A nanobody designed against a bacterial RelE family protein

The target was a bacterial protein from a RelE family toxin-antitoxin system.

Target sequence: MNKDYEIHYLPLFQDDLMKTVYYISNILENPDAALKLVDDVEKVILKRSQNPLSFEPFRSKHKRKHSYYRIYIRNYVIFYVVIGNVMEVRRFLYNKRDISEYL

Starting nanobody, numbered sequentially rather than by an antibody scheme: QVQLQESGGGLVQAGGSLRLSCAASGFIFSLADMGWYRQAPGKEREFVAAIFRIGVILYADSVKGRFTISRDNAKNTVYLQMNSLKPEDTAVYYCAARLLVGGSYLTYWGQGTQVTVSS

Predicted complex (target, then binder):
């Protein structure tokens, strides 16, 4: 009974992830770790896409048109929304005490 | 079985251009992260560029602005356009595919294609 969701990535998510990947690969000079991070991010997003609405929404101080959901991975958090049958991946942020300012 | 075949290498003068291609088969191409690595004699294989299925592209600092990675999912092919070539770009260039197999990401390599940049 699993619904197939399409996964869409916002350019802002891609930029967020690319900055971290660049830092690990080029500044820390560890491209294998950078590639591994992207692999893990892709894996957790794919797994979540099987049941993207089964998790508690992110509680935000701001009113939003769509409920935000979270995926935690290492020291990062991925934010997404669900619009019909689309899982829209919006942000990849370092897990800080208050990240609502960046949403 | 996963197969990657590089082509487009050769001898070129400094300042010149080459376009490498990597034809892929034996897996669903659109589900792979694709990349290019290179290895000069006596050196470790080093990262050059990657194009991830999620749309992220990454370049090594040494090639940023000169090299462009792209992919054509309809042709199961990844490309590396190399402009403004320098002698230090001389190496065997390897295509790489990263795939989720049995719950783990595995890297598959092509045979390599030689790029030689003369002064």
């Amino acid at each position: 009974m699993n619904k197939d969701y399409e996964i869409h990535y916002l350019p802002l998510f891609q930029d967020d992830l690319m900055k971290t990947v660049y830092y690990i690969s080029n500044i820390l000079e560890n491209p294998d770790a950078a590639l591994k991070l992207v692999d893990d991010v892709e894996k957790v997003i794919l797994k979540r896409s099987q049941n993207p609405l089964s998790f508690e929404p992110f509680r935000s101080k701001h009113k939003r048109k769509h409920s935000y959901y979270r995926i935690y991975i290492r020291n990062y958090v991925i934010f997404y929304v669900v619009i019909g049958n689309v899982m829209e991946v919006r942000r990849f942020l370092y897990n800080k005490r208050d990240i609502s300012e960046y949403l | 079985q996963v197969q990657l075949q590089e082509s487009g290498g050769g001898l070129v003068q400094a300042g010149g251009s080459l376009r490498l291609s990597c034809a892929a088969s034996g897996f669903i191409f659109s589900l792979a992260d694709m990349g290019w690595y290179r290895q000069a004699p006596g050196k470790e294989r080093e990262f050059v560029a990657a194009i991830f299925r999620i749309g992220v592209i990454l370049y090594a600092d040494s090639v940023k602005g000169r090299f462009t990675i792209s992919r054509d999912n309809a042709k199961n092919t990844v490309y590396l356009q190399m402009n403004s070539l320098k002698p230090e770009d001389t190496a065997v260039y390897y295509c790489a595919a990263r795939l989720l197999v049995g719950g783990s990401y595995l890297t598959y390599w092509g045979q390599g294609t030689q790029v030689t940049v003369s002064s």

All structures and binding changes described here were computed, not measured.

The first round made three replacements in the nanobody's CDR2, R53V, I54V and L58I, and together they reduced predicted affinity for the target. V53 rested against target Y9 and made a backbone hydrogen bond to E42, where the arginine had only grazed the surface. V54 kept the isoleucine's contacts with target Y9, L17 and E42 and added F13, but lost the backbone hydrogen bond to Q14. I58 gave up target V21 and only brushed L35. Those losses may have outweighed the gains, and the starting sequence remained the working design.

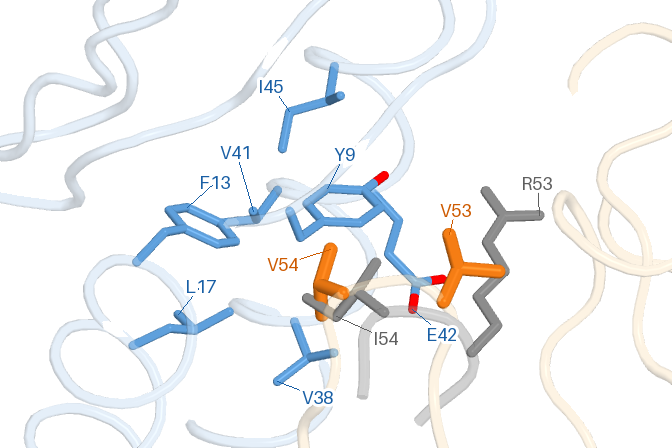
I54V and R53V near target Y9, F13, L17 and E42, with old side chains in gray, new ones in orange and target residues in blue. Only one of the repeated predictions is pictured each time, with dashes for its possible hydrogen bonds; some don't hold up in repeat predictions, and the text doesn't count them.

Round two tried I54L by itself, and with it in place the target was predicted to be engaged worse than by the working design. The leucine kept every partner of the isoleucine, including target Q14, and also reached F13 and V41. Nanobody V56 gained a contact with target V38, and L100 one with target L46. The contacts did not explain the loss.

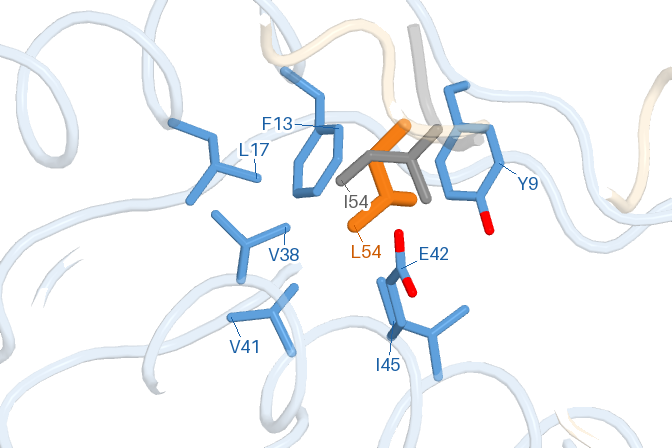
I54L among target Y9, F13, L17, V41 and E42.

Round three moved to CDR3, where the Y105F variant, taken alone, was expected to bind less tightly than the working design. The tyrosine had lain against target D39 and hydrogen-bonded to E42, whereas the variant could not be placed on the target with confidence. Phenylalanine lacks the hydroxyl that can donate to a carboxylate, which may have mattered in this version of the nanobody.

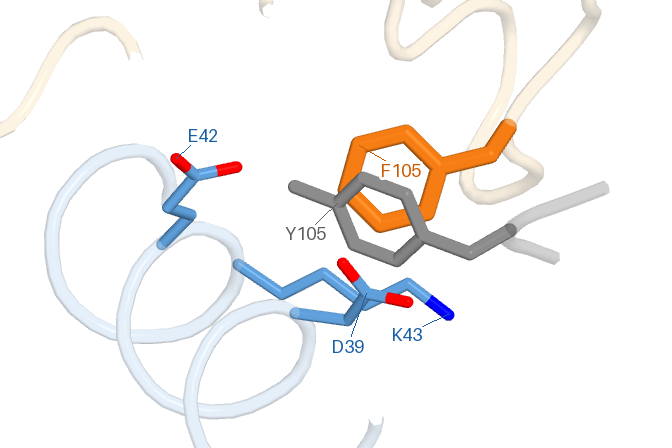
Y105F beside target D39, E42 and K43.

In round four, the A50W replacement in CDR2 lowered computed affinity. The alanine had just reached target L35, and the tryptophan variant gave no reliable complex. There may have been too little room for an indole ring where a methyl group had been.

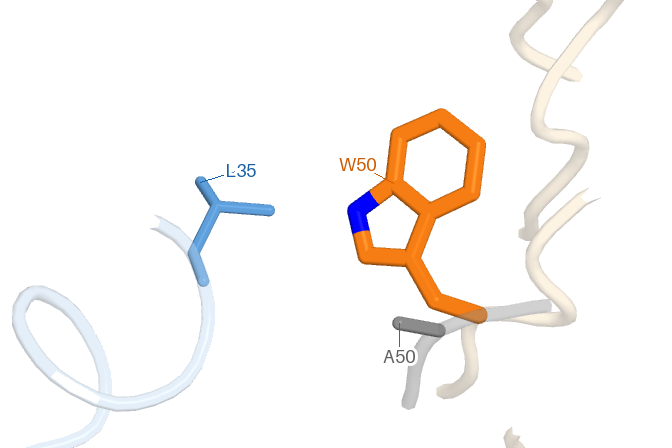
A50W next to target L35.

Round five brought Y105N, with which the modelled nanobody engaged the target less well than the working design. The asparagine formed a hydrogen bond to target D39, but the tyrosine's packing against that residue and its bond to E42 were both gone. A short polar side chain seemed a poor substitute for a ring lying along this part of the helix.

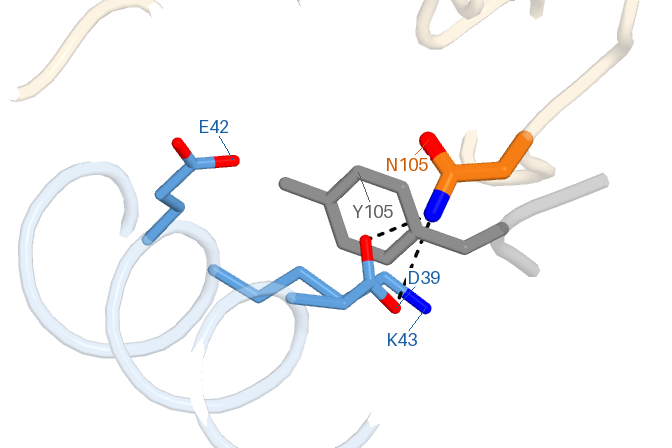
Y105N with target D39, E42 and K43.

Round six tested G55Q in CDR2, and on its own this variant was predicted to bind more weakly. Glycine and glutamine alike only skimmed target Q14, so the contacts offered no explanation. One possibility is that the loop favored a backbone conformation more accessible to glycine.

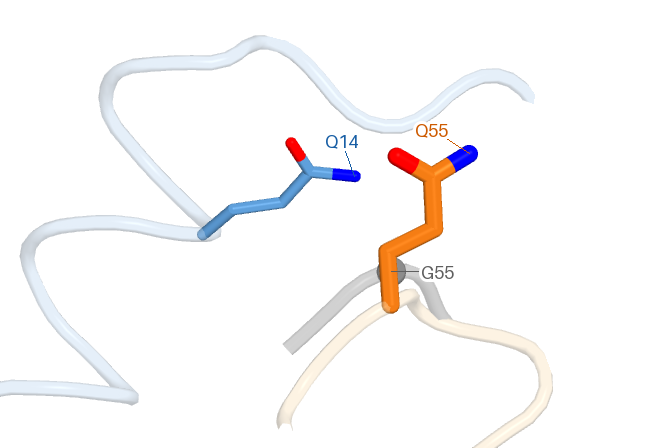
G55Q near target Q14.

Round seven combined R53S, I54L and L58I, and these replacements enhanced predicted affinity. The small serine hydrogen-bonded to target E42, which the arginine had hardly reached. L54 sat against target Y9, L17, V41 and E42 while keeping the backbone bond to Q14, and position 58 exchanged target V21 for L35. Elsewhere, nanobody V56 met target V38, L100 met target L46, and Y105 added a hydrogen bond to the backbone of target D39.

I54L had lost ground alone, and L58I had belonged to a losing combination, so the serine may have helped the loop accommodate them. It was never tested separately, however, and the credit belongs to the set. All three replacements went into the working design.

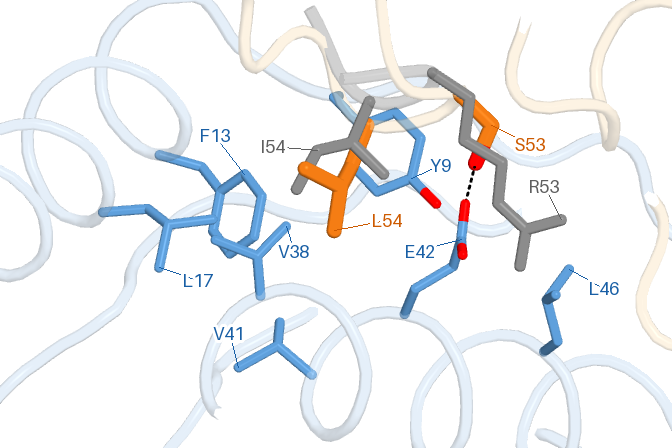
I54L and R53S among target Y9, L17, V41, E42 and L46.

Round eight introduced D33S in CDR1 along with S53F and I58W, and with these in place the target was predicted to be engaged far worse than by the new working design. No dependable binding geometry emerged. Removing D33 should have eased its repulsion with target E42, but the variant also gave up the serine that bonded to that glutamate and put two large rings into CDR2. Crowding was a plausible cause, though no single replacement could be blamed.

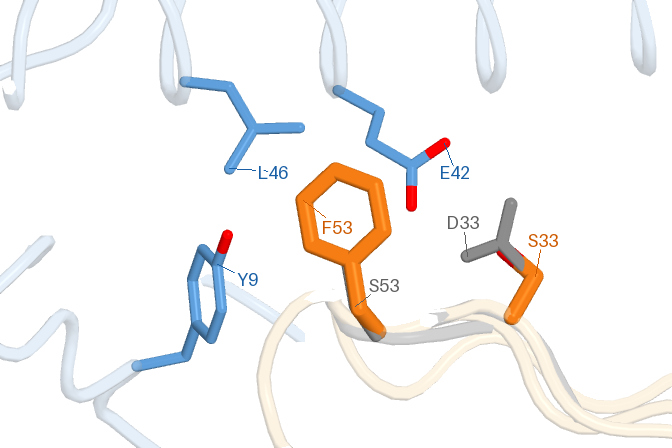
S53F and D33S, overlaid on the earlier design's pose, near target Y9, E42 and L46.

The variant in round nine carried D33K, S53Y and V56M, and was expected to bind far less tightly. A lysine near target E42 would seem attractive, yet the complex could not be modelled with confidence. Position 53 again traded a small hydrogen-bonding residue for an aromatic one, while a longer side chain replaced the valine that had touched target L17, M18 and V38. The added bulk may have overwhelmed any benefit from the charge reversal.

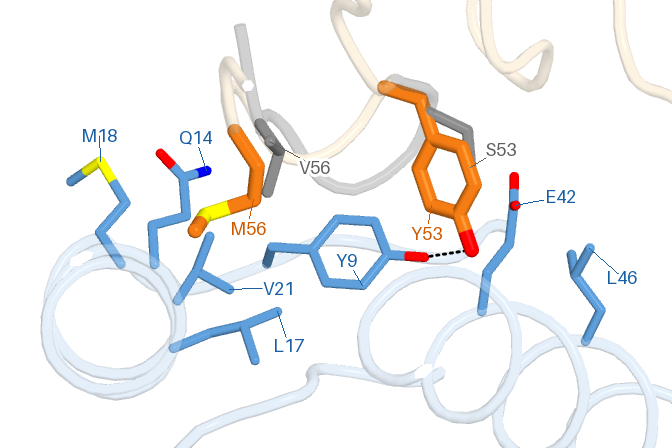
V56M and S53Y with target Y9, L17, M18, V21 and E42.

In round ten, the D33N replacement was about neutral for predicted affinity. The amide turned a close approach of two negative charges into a hydrogen bond with target E42. Nanobody F47 gained target L35, and V56 and I58 both reached target V21. Against that, L54 lost target L17 and V41, and Y105 lost its bond to the backbone of target D39. The changes apparently cancelled, and the working design kept D33.

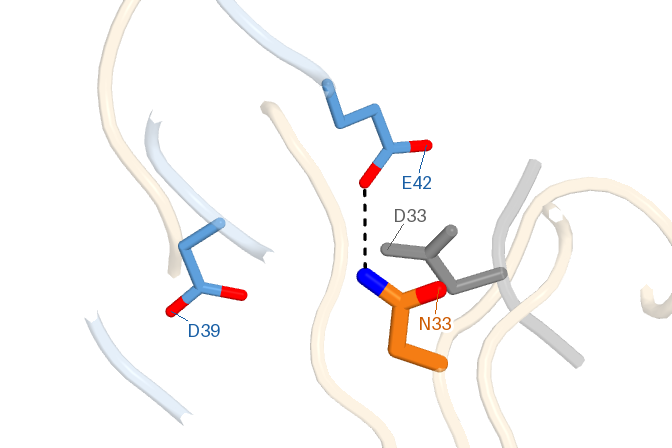
D33N beside target D39 and E42.

Round eleven put L54F and V56M into CDR2 and R98K into CDR3, and with them the modelled engagement was far poorer. The nanobody shifted on the target. F54 still touched target Y9 and L17 but lost V41, E42 and the backbone bond to Q14, while M56 exchanged target V38 for V21. K98 formed a salt bridge only with target D39, where the arginine had bridged both D39 and E42.

Nanobody L100 also came off target K43, and Y105 came off target D39. New contacts with target V21, P31 and L35 apparently did not compensate for the loosening of CDR3, and none of the replacements was kept.

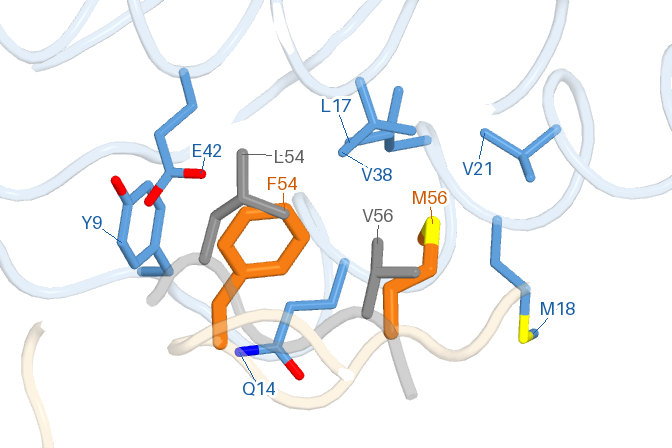
L54F and V56M among target Y9, Q14, L17, M18, V21 and V38.

Round twelve joined L54V, I57T and Y105F, a variant expected to bind about as tightly as the working design. V54 touched target Y9, F13, L17 and E42 and, unlike in round one, retained the backbone bond to Q14. T57 only brushed target M18. F105 lost both of the tyrosine's hydrogen bonds but still lay against target D39 and K43. The hydroxyl therefore seemed dispensable in this company, although removing it had hurt the starting design. The working design was unchanged.

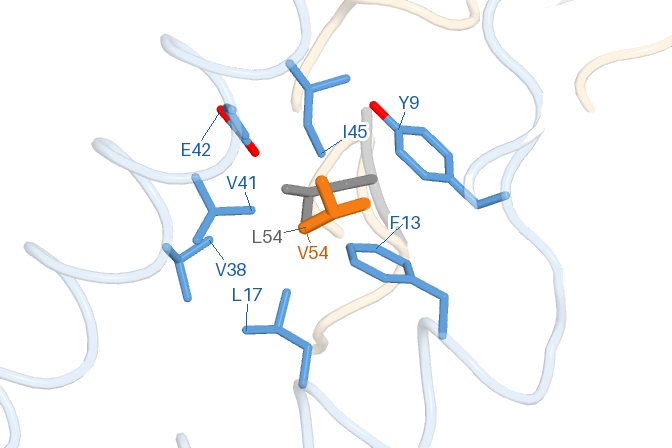
L54V among target Y9, F13, L17 and E42.

In round thirteen, the V56A replacement in CDR2 raised computed affinity. The alanine kept only target V38, giving up the valine's contacts with L17 and M18. Around it, framework F47 gained target L35, I58 gained target V21, and L54 exchanged target V41 for V38. The smaller side chain may have let its hydrophobic neighbors settle more comfortably against the helices. A56 was carried forward.

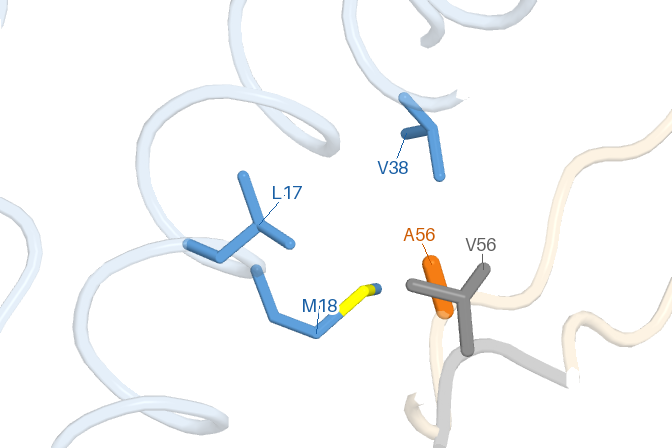
V56A near target L17, M18 and V38.

Round fourteen made F52K, R98N and Y105W, and with these in place the target was predicted to be engaged far worse. There was no trustworthy complex to inspect, but the old contacts suggested reasons. F52 in CDR2 had covered target L35 and V38, a nonpolar patch ill suited to a lysine's charge. Asparagine could not reproduce the salt bridge from R98 to target D39, and tryptophan changed the shape of the ring lying on D39 and K43. Any of these could have contributed.

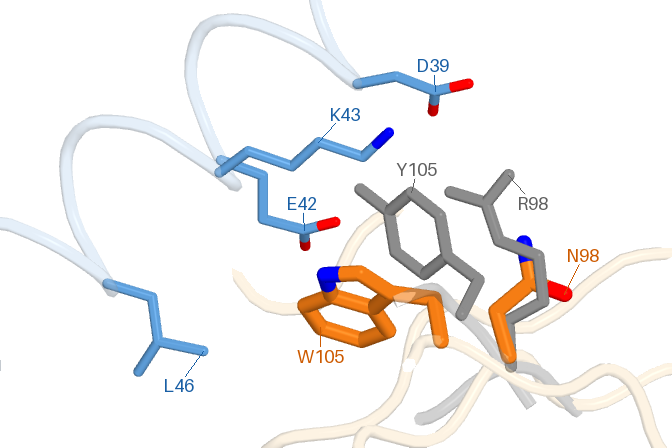
Y105W and R98N, overlaid on the earlier design's pose, with target D39, E42, K43 and L46.

Round fifteen combined D33N, L54V and R98K, and this variant was expected to bind much more weakly than the working design. Each replacement was conservative and had appeared before in a defined complex, yet here the nanobody found no convincing placement. Shortening the side chain that touched target Y9, L17 and V38 while altering the salt bridge to D39 may have been too much at once, especially with position 56 already trimmed.

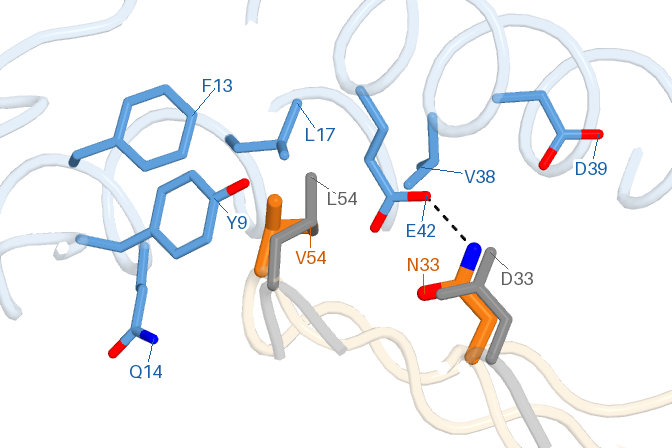
L54V and D33N near target Y9, Q14, L17, D39 and E42.

In round sixteen, the I57W replacement in CDR2 improved predicted affinity. The isoleucine had only grazed target M18 and V21, whereas the tryptophan lay against M18, the residue that position 56 had released. Methionine packs well against aromatic rings, and the broad indole probably buried surface that the isoleucine could not cover. W57 joined the working design.

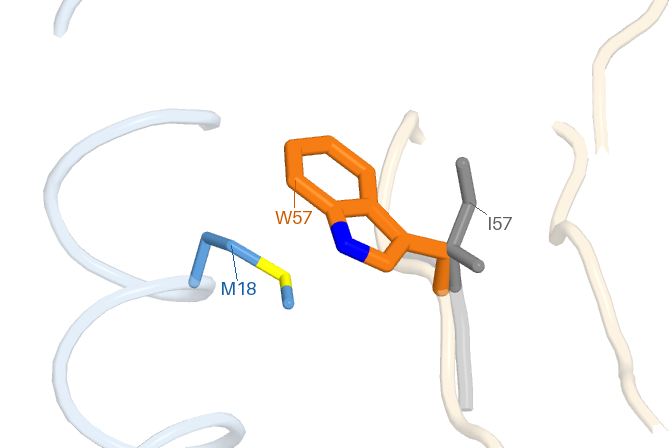
I57W beside target M18.

Round seventeen tried S53R with the CDR3 replacements G103Q and Y105R, and with them the computed engagement was far worse. The variant had no well-defined position on the target. Arginines might seem to suit target D39 and E42, but this set removed the tyrosine ring and its hydrogen bonds to both. It also placed long side chains where the small S53 and G103 had made only glancing contact. Complementary charge seemed unable to make up for the changes in shape.

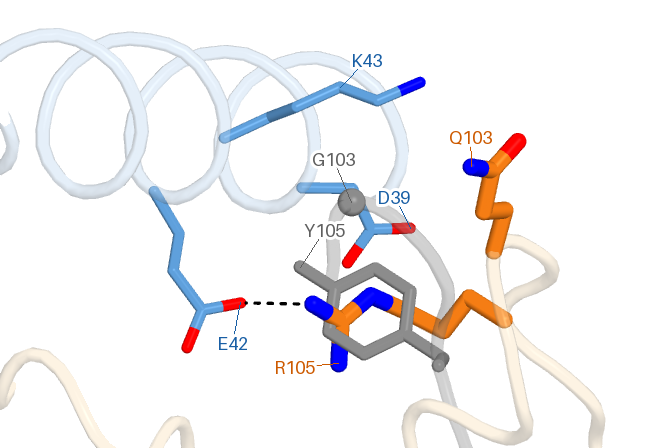
Y105R and G103Q with target D39, E42 and K43.

Round eighteen tested L54T, which by itself was predicted to bind far less tightly than the working design. The leucine had nestled among target Y9, L17, V38 and E42, with a backbone bond to Q14, and the threonine variant could not be placed reliably. Threonine is shorter and brings a hydroxyl into largely nonpolar surroundings. So large a loss from one replacement suggested that this position was a hydrophobic anchor.

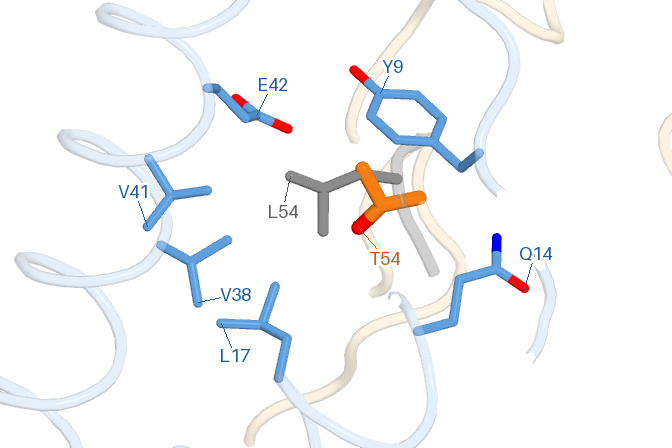
L54T, overlaid on the earlier design's pose, among target Y9, Q14, L17, V38 and E42.

In round nineteen, the L54D, R98Y and G103R replacements greatly reduced predicted affinity. Again the binding geometry was uncertain. Aspartate would have put a negative charge into the leucine's nonpolar site beside target E42, and tyrosine could not keep the salt bridge to target D39. Both were plausible causes, although neither could be separated from G103R.

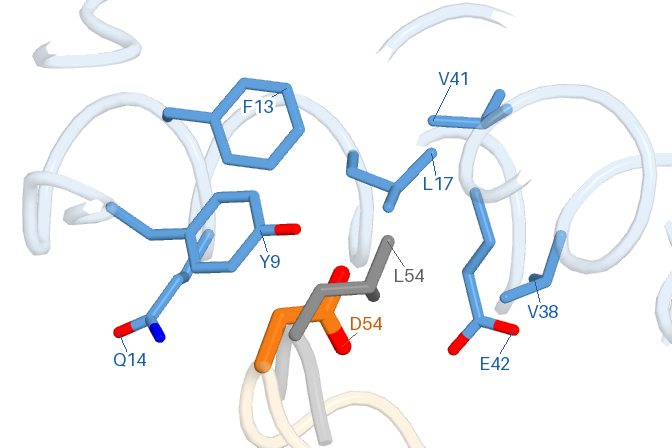
L54D among target Y9, F13, L17, V38 and E42.

The best design was the one from round sixteen, carrying R53S, I54L, V56A, I57W and L58I, all in CDR2. Its interface was modelled with confidence, and it was predicted to bind far better than the starting nanobody.

Final sequence: QVQLQESGGGLVQAGGSLRLSCAASGFIFSLADMGWYRQAPGKEREFVAAIFSLGAWIYADSVKGRFTISRDNAKNTVYLQMNSLKPEDTAVYYCAARLLVGGSYLTYWGQGTQVTVSS

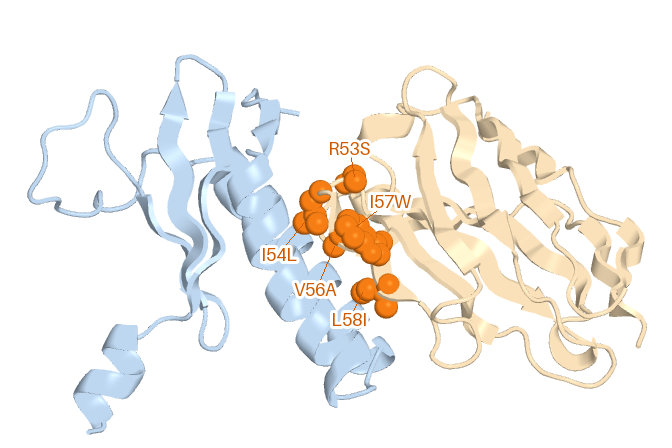
The whole final complex, with the target in pale blue, the nanobody in pale orange and the side chains that differ from the start as orange spheres.

Overall, the predictions favored a hydrophobic CDR2 fitted closely to the target's helices. In the final complex, nanobody L54 sat among target Y9, L17 and V38 with a backbone bond to Q14, F52 covered target L35 and V38, and I58 touched target V21, P31, A34 and L35. A small alanine was preferred at 56 and a large aromatic at 57, against target M18, while serine at 53 was favored in combination with L54 and I58. The framework extended this surface, with F47 on target L35, D61 on target P31 and K64 at target S25 and N26.

On the target's charged stretch, the favored CDR3 offered an arginine at 98 to pair with target D39, a leucine at 100 against target E42, K43 and L46, and a tyrosine at 105, for which phenylalanine served in only one context. The predictions argued against polar or charged residues at 54, losing the ring at 105, and enlarging A50 or G55. Aromatics at 53, methionine at 56 and replacements of R98 also fared badly, though only ever tested alongside other changes. Neutralizing D33 brought no predicted gain, and extra contacts or complementary charge did not by themselves make a better design.